Student: A tryptophan on the target lies against the binder's first helix. The target is the urease accessory protein UreF, from a Gammaproteobacteria bacterium: MFFEHGLARTDIPVLLRVYDATRDGDDEGALWWSRQLLAMRETAELRLEDLSMGAALLRLLPELGVLVPAAELPFAAAFAIGASAWNVDPTDACAGYAWSWSEQQVAAAIKLVPLGHTAGQRLLLALGERIEQAVTIASGLGDEELGMSLPGLAIASARHETQYTRLFRS

The starting design is a 73-residue minibinder: SPSDESLENAVKFAIAVARFTRRLEEKLKDPDLSPEQRAQLKRLRAISRLVQGMFVAAIAYLVAREEKEKKKQ

Modelled complex:
């Protein structure tokens, strides 16, 4: 459920917007969406970890010929900048990003598949289907729908995000 | 088609990241690195390996999905 209710409504929609901003040369848009994503993180510790991962990727990207607009951004934003600069399809970029959250299960499955183990293929297919669903959901979200956690609250809470955040955290 | 060119670009990106990962591994063999330099290189290597693995996983999924599609025919 993490993909459908978490990444699909936070990281992936922002990734797509940073991707587009980067393609358009709109550094201000990329920075703005990065701030929105950081605001969606529940704790200071999560924000610091996200920025730490993003900063490391932003140090890597110039080695690959990518111009970066800042030294620190959330990981999803840094990834979107790299993928956009390399003309990776936005759907493929979203899918690749989502696979990062399954790394432990994916690493195990990849080792099993070359050895003929059907359990590895089943794991990859199950994860891939969930990731495709998450990308589909994220691609259909409007700007006011980002950050929503539950399906029943999506429409009612989109215009009252501040009140929604307070209710959810209390 | 756009999807064929996009897949090629994803592969090129993954290869570039993999080459960078290899360079980081060579740099980490230097016994004269300060502890801070080593920690920074290890963090870059972790991110580089993560990005590389993301595309390997995506390719493995596409292969598995194609095999499943063929069994339906």
């Amino acid at each position: 459920m993490f993909f459908e209710h978490g990444l699909a409504r936070t990281d992936i929609p922002v990734l797509l917007r940073v991707y587009d901003a980067t393609r358009d040369g709109d550094d201000e848009g990329a920075l703005w969406w990065s701030r929105q994503l950081l605001a969606m993180r529940e704790t200071a510790e999560l924000r610091l970890e996200d920025l730490s991962m993003g900063a490391a990727l932003l140090r890597l990207l110039p080695e690959l010929g990518v111009l970066v607009p800042a030294a620190e951004l959330p990981f999803a934003a840094a990834f979107a900048i790299g993928a956009s600069a390399w003309n990776v399809d936005p759907t493929d970029a979203c899918a690749g990003y989502a696979w990062s959250w399954s790394e432990q299960q994916v690493a195990a499955a990849i080792k099993l598949v070359p050895l003929g183990h059907t359990a590895g293929q089943r794991l990859l297919l199950a994860l891939g289907e969930r990731i495709e669903q998450a990308v589909t959901i994220a691609s259909g979200l409007g700007d006011e729908e980002l950050g929503m956690s539950l399906p029943g609250l999506a429409i009612a809470s989109a215009r009252h995000e501040t009140q929604y955040t307070r209710l959810f955290r209390s | 088609s756009p999807s064929d060119e996009s897949l090629e670009n994803a592969v090129k990106f993954a290869i570039a990241v993999a080459r960078f990962t290899r360079r980081l591994e060579e740099k980490l063999k230097d016994p004269d690195l300060s502890p801070e330099q080593r920690a920074q290189l290890k963090r870059l290597r972790a991110i580089s390996r993560l990005v590389q693995g993301m595309f390997v996983a995506a390719i493995a999924y596409l292969v598995a999905r194609e095999e499943k599609e063929k069994k339906k025919q």

What surrounds that tryptophan?

Tutor: It is W86, part of a mostly helical site with a nonpolar middle and charged edges. The binder's first helix sets F13 and A16 against it, while the second lays I47, L50, M54 and F55 across that middle. All structures and binding effects here are computed by a model rather than measured. Mutations are always in the binder, and each mutant is compared with the current lead, initially the starting design.

Student: Binder L44 packs against target A56 and R59. Y61 touches target W99, L125 and G128 and hydrogen-bonds to E132. Does L44Q with Y61R sacrifice binding strength?

Tutor: Yes, predicted strength falls, so neither is kept. R61 forms salt bridges with target D92 and E132 but leaves W99, and Q44 retains only A56. The new charge pairs may not repay the lost packing.

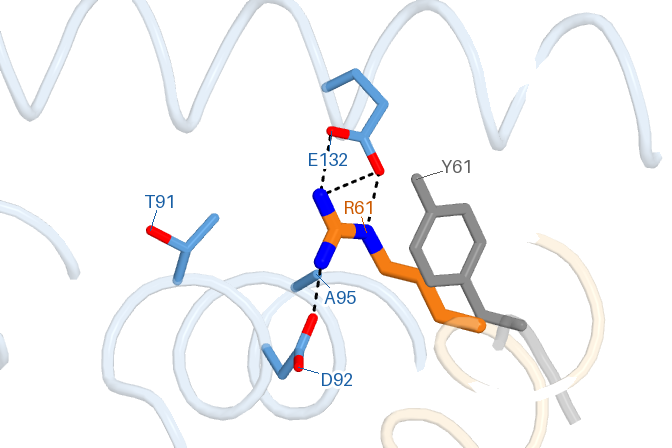
Y61R near target D92, A95 and E132, with the old side chain gray (overlaid on the new pose), the new one orange and target residues blue. Dashes in these pictures mark polar contacts in a single prediction; the text goes by what most predictions agree on, which may be fewer bonds.

Student: Binder R43 hydrogen-bonds to target S52. Is binding worse or better with R43E?

Tutor: Better, the model predicts, and this becomes the current lead. E43 packs on target A56 and forms a salt bridge with R59. An acid probably suits that positive neighbor better than another arginine does.

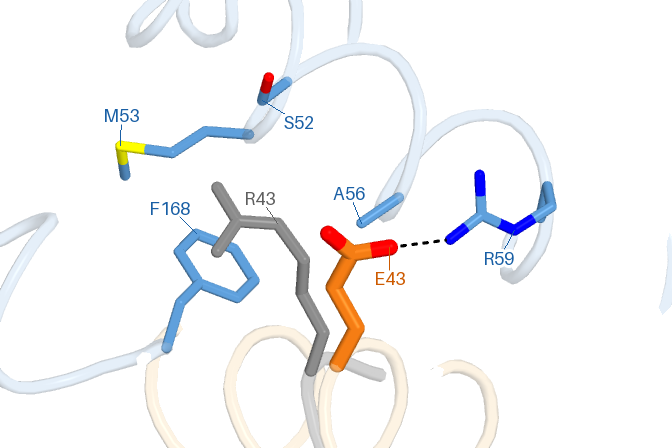
R43E with target S52, A56 and R59.

Student: Binder L44 now touches target R59 and L60, while A46 has no steady partner. I'm worried L44K with A46E might wreck binding. Should I be?

Tutor: Yes, binding is predicted to worsen sharply, and both are dropped. K44 loses target L60 and stays beside R59, plausibly a poor place for positive charge. E46 finds no lasting contact, though it may share the blame.

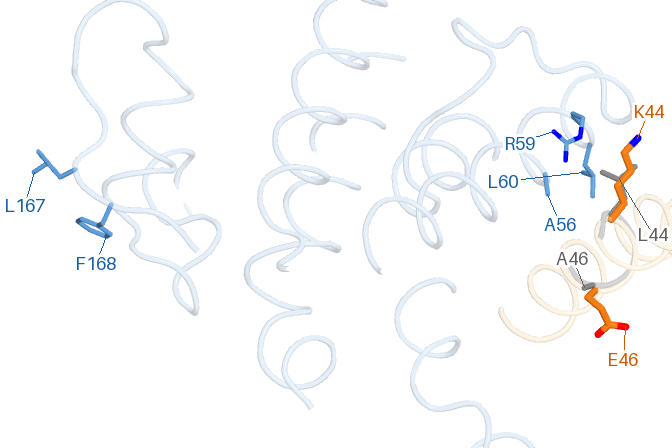
L44K and A46E with target A56, R59 and L60.

Student: Binder V51 rests on target L57. What does V51P do to affinity?

Tutor: It lowers predicted affinity greatly, so valine stays. The model cannot place this mutant with confidence. Proline lacks the backbone hydrogen that a helix needs, so it likely disrupts the second helix.

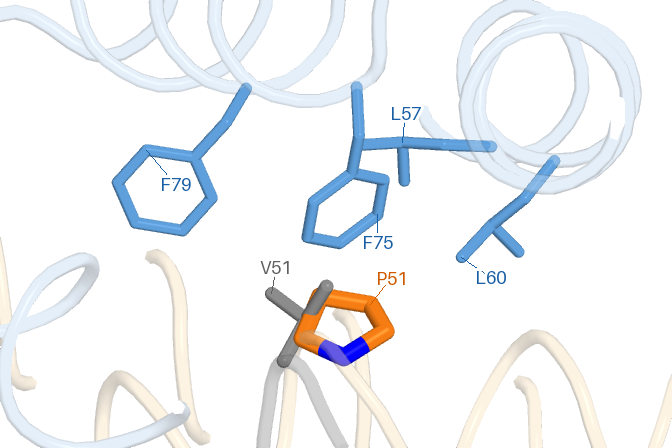
V51P with target L57, L60, F75 and F79.

Student: Binder F13 nestles among target L64, G82, W86 and V88, and L44 meets R59 and L60. In what direction, if any, would F13N with L44I move binding?

Tutor: Steeply downward in the prediction, with no reliable bound arrangement, so the lead stands. Putting a small polar group in that greasy pocket is a likely cause, but isoleucine's effect cannot be separated.

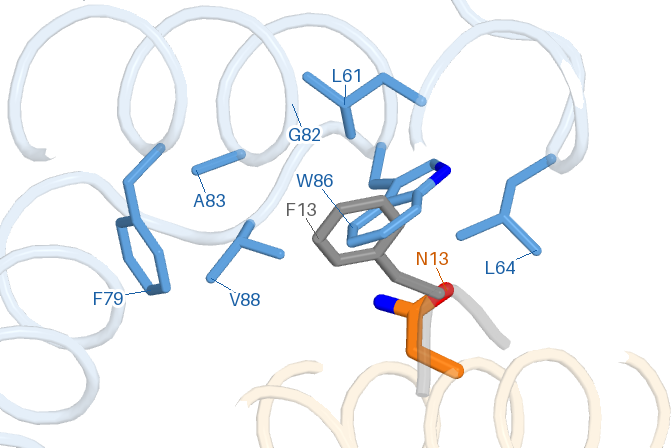
F13N with target L64, G82, W86 and V88.

Student: Binder F20 lies on target L60 and E63, E43 pairs with R59, and V56 grazes I110. Hypothetically, would F20R, E43A and V56Y make binding worse or better?

Tutor: Much worse, by prediction, and all are discarded. R20 keeps its neighbors and adds a salt bridge to target E63, but A43 and Y56 hold no steady contacts. Binder F13 also slips from G82 and V88, and L44 from L60. Those losses may outweigh the new bridge.

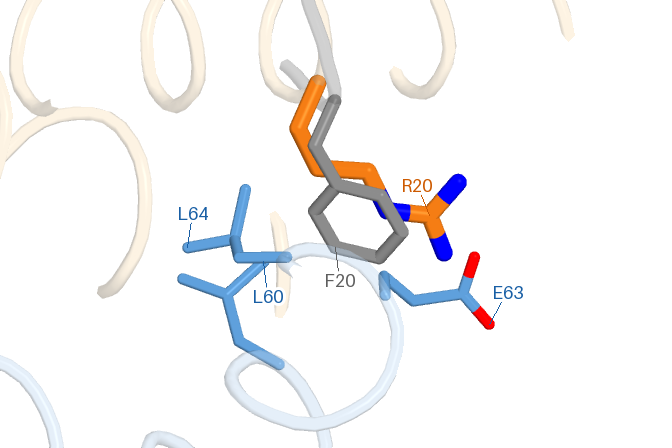
F20R with target L60, E63 and L64.

Student: Does L44F alone, replacing the leucine against target R59 and L60, sacrifice strength?

Tutor: Yes, a great deal of predicted strength, so leucine remains. F44 touches R59 but loses L60. Both side chains are nonpolar, which suggests that shape matters here.

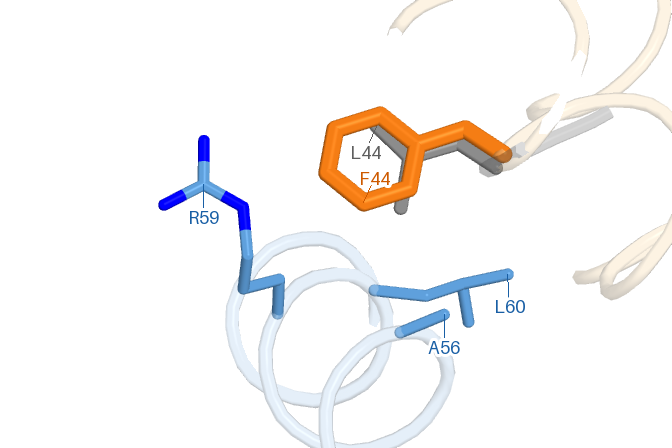
L44F with target A56, R59 and L60.

Student: Binder A16 sits against target W86. Is binding worse or better with A16L?

Tutor: Far worse in the model, so alanine stays. L16 still touches W86, but binder F13 loses target G82 and V88. The extra bulk seems to lever that phenylalanine partly out of its pocket.

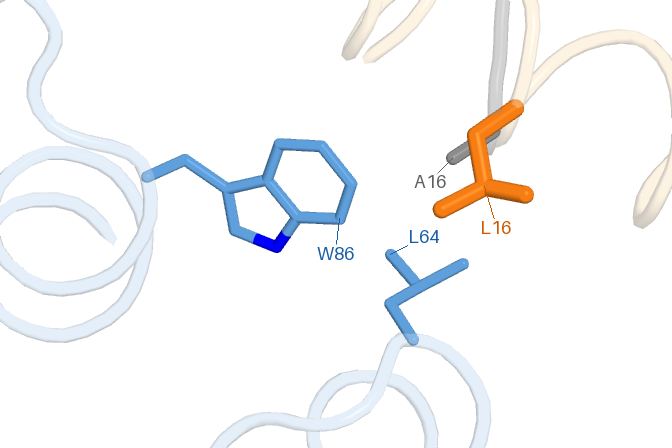
A16L with target L64 and W86.

Student: Binder E43 pairs with target R59, V51 touches L57, and F55 packs on F79 and V88. Should I worry that E43K, V51G and F55M might wreck binding?

Tutor: Yes, a large loss is predicted, and none is kept. The model cannot settle on a placement. Lysine could repel target R59, glycine could loosen the helix, and methionine gives up an aromatic ring, but their shares are unknown.

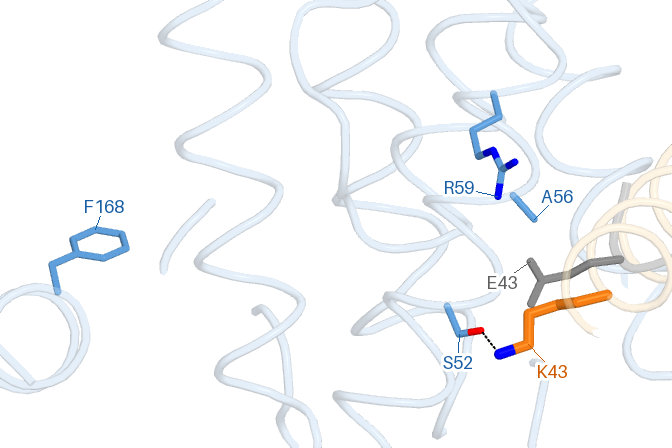
E43K with target S52, A56 and R59.

Student: Binder Y61 still meets target W99, L125, G128 and E132, while L62 has no regular partner. What does Y61F with L62R do to affinity?

Tutor: It raises predicted affinity, and the pair joins the current lead. F61 gives up the E132 hydrogen bond and packs on target W99, L124 and I131. R62 forms a salt bridge with D92, while binder S6 loses its hydrogen bond there. A ring without a hydroxyl may settle better among nonpolar neighbors, but the new charge pair could also explain the gain.

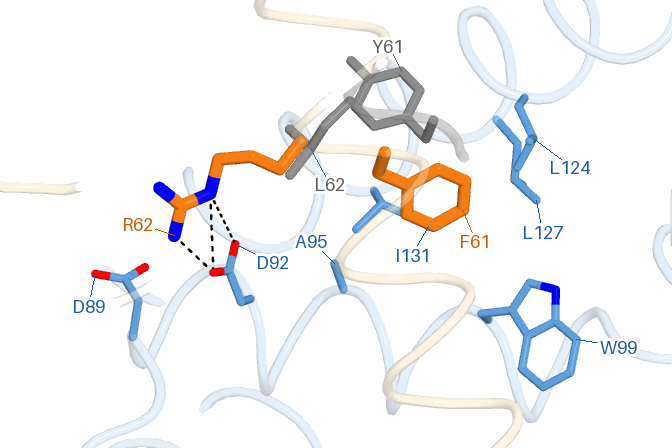
Y61F and L62R with target D92, W99, L124 and I131.

Student: Binder K72 makes no lasting contact with the target. Which way, if any, would K72A move binding?

Tutor: Predicted binding stays about where it is, and the lead is unchanged. A72 also has no partner, as fits a position outside the interface. Binder F61 picks up target V106 without evident benefit.

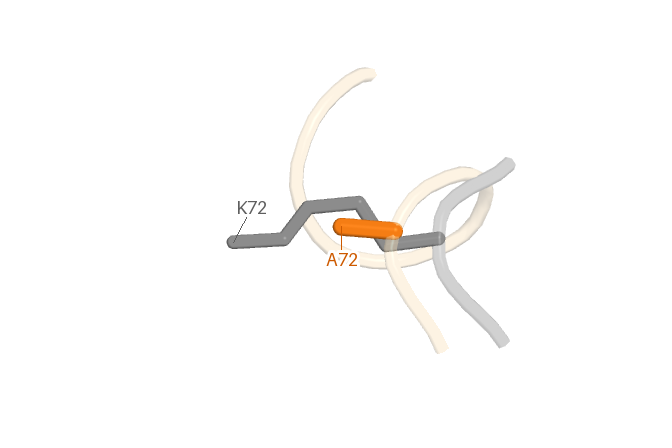
K72A, with no target residue close enough to draw.

Student: Binder A16 touches target W86, while R62 and K68 form salt bridges with D92 and E129. Hypothetically, would A16V, R62E and K68N make binding worse or better?

Tutor: The prediction is far worse, so they are set aside. V16 still meets target W86, but E62 puts negative charge beside D92, N68 only brushes L125, and binder F61 loses L124. Repulsion and lost salt bridges probably hurt, and valine may add crowding.

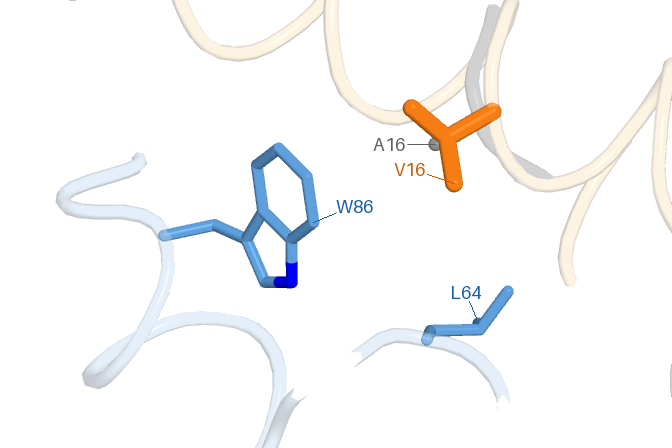
A16V with target L64 and W86.

Student: Binder K12 only skims target W86 in the current lead. Does K12N sacrifice strength?

Tutor: No, predicted strength is roughly preserved, though the lead keeps its lysine. N12 skims W86 too, so this contact seems to contribute little. Binder M54 loses target W99 at no clear cost.

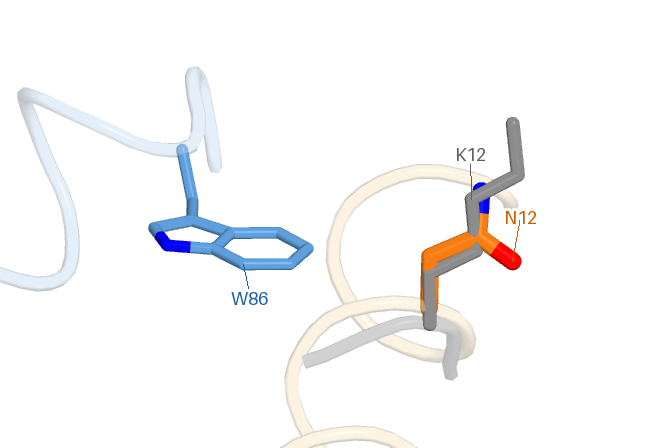
K12N with target W86.

Student: Binder L44 touches target R59 and L60, F61 packs on W99, L124 and I131, and E67 has no steady partner. Is binding worse or better with L44F, F61Y and E67W?

Tutor: Worse, as modelled, and the lead holds. F44 again loses target L60, Y61 trades L124 and I131 for its earlier contacts, including the E132 hydrogen bond, and W67 finds no partner. L44F was costly alone, so this does not show that tyrosine is worse than phenylalanine.

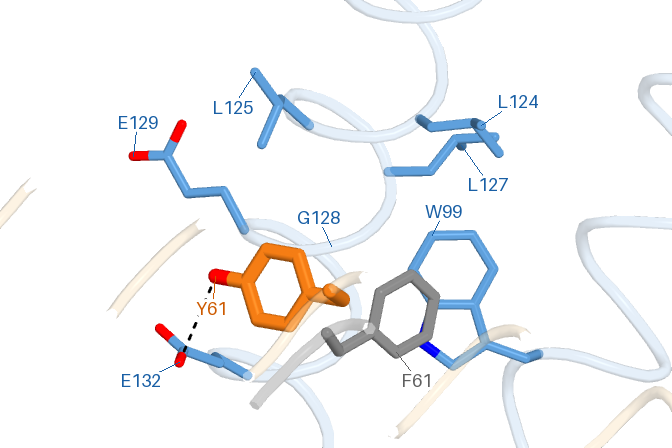
F61Y with target W99, L124, L125 and E132.

Student: Binder S6 hydrogen-bonds to the backbone of target D89, A10 touches V88, and P35 has no regular contact. I'm worried S6K, A10I and P35G might wreck binding. Should I be?

Tutor: No, they are predicted to enhance it, and all are carried forward. K6 forms a salt bridge with target D89, I10 packs against D92, and G35 stays off the interface. Charge pairing and a larger packing surface plausibly help, though no mutation is isolated.

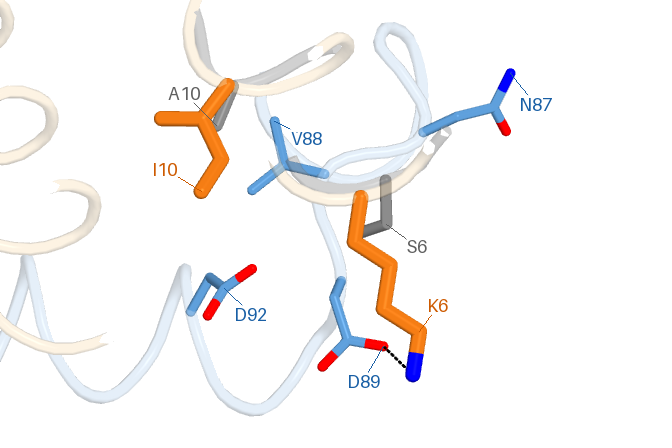
S6K and A10I with target V88, D89 and D92.

Student: Which design comes out best overall?

Tutor: That last mutant, which carries S6K, A10I, P35G, R43E, Y61F and L62R. It has a confidently modelled interface and far better predicted binding than the start.

Its sequence is: SPSDEKLENIVKFAIAVARFTRRLEEKLKDPDLSGEQRAQLKELRAISRLVQGMFVAAIAFRVAREEKEKKKQ

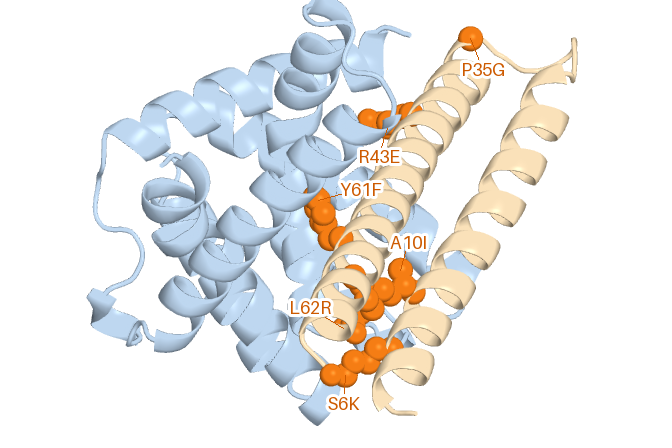
The final complex, with the target pale blue, the binder pale orange and side chains that differ from the start as orange spheres.

Student: So what does this target want from a binder?

Tutor: The predictions favor a closely fitted nonpolar core. Binder F13 fills the pocket beside target W86, with a small alanine at 16. Leucine at 44 reaches target L60, and an aromatic ring at 61 meets W99. Binder F20, I47, L50, V51, M54 and F55 complete the core, although most are never varied singly.

Around it, they favor complementary charges, most clearly an acid at binder position 43 facing target R59. The best design also sets K6, R62, R65 and K68 against target D89, D92, E132 and E129, respectively. Binder positions 12 and 72 appear tolerant.

They argue against bulk at 16, phenylalanine at 44 and proline at 51. Less certainly, since these come from combined mutations, they disfavor like charges near target R59 or D92, and replacing core nonpolar residues with polar ones, even when a salt bridge results.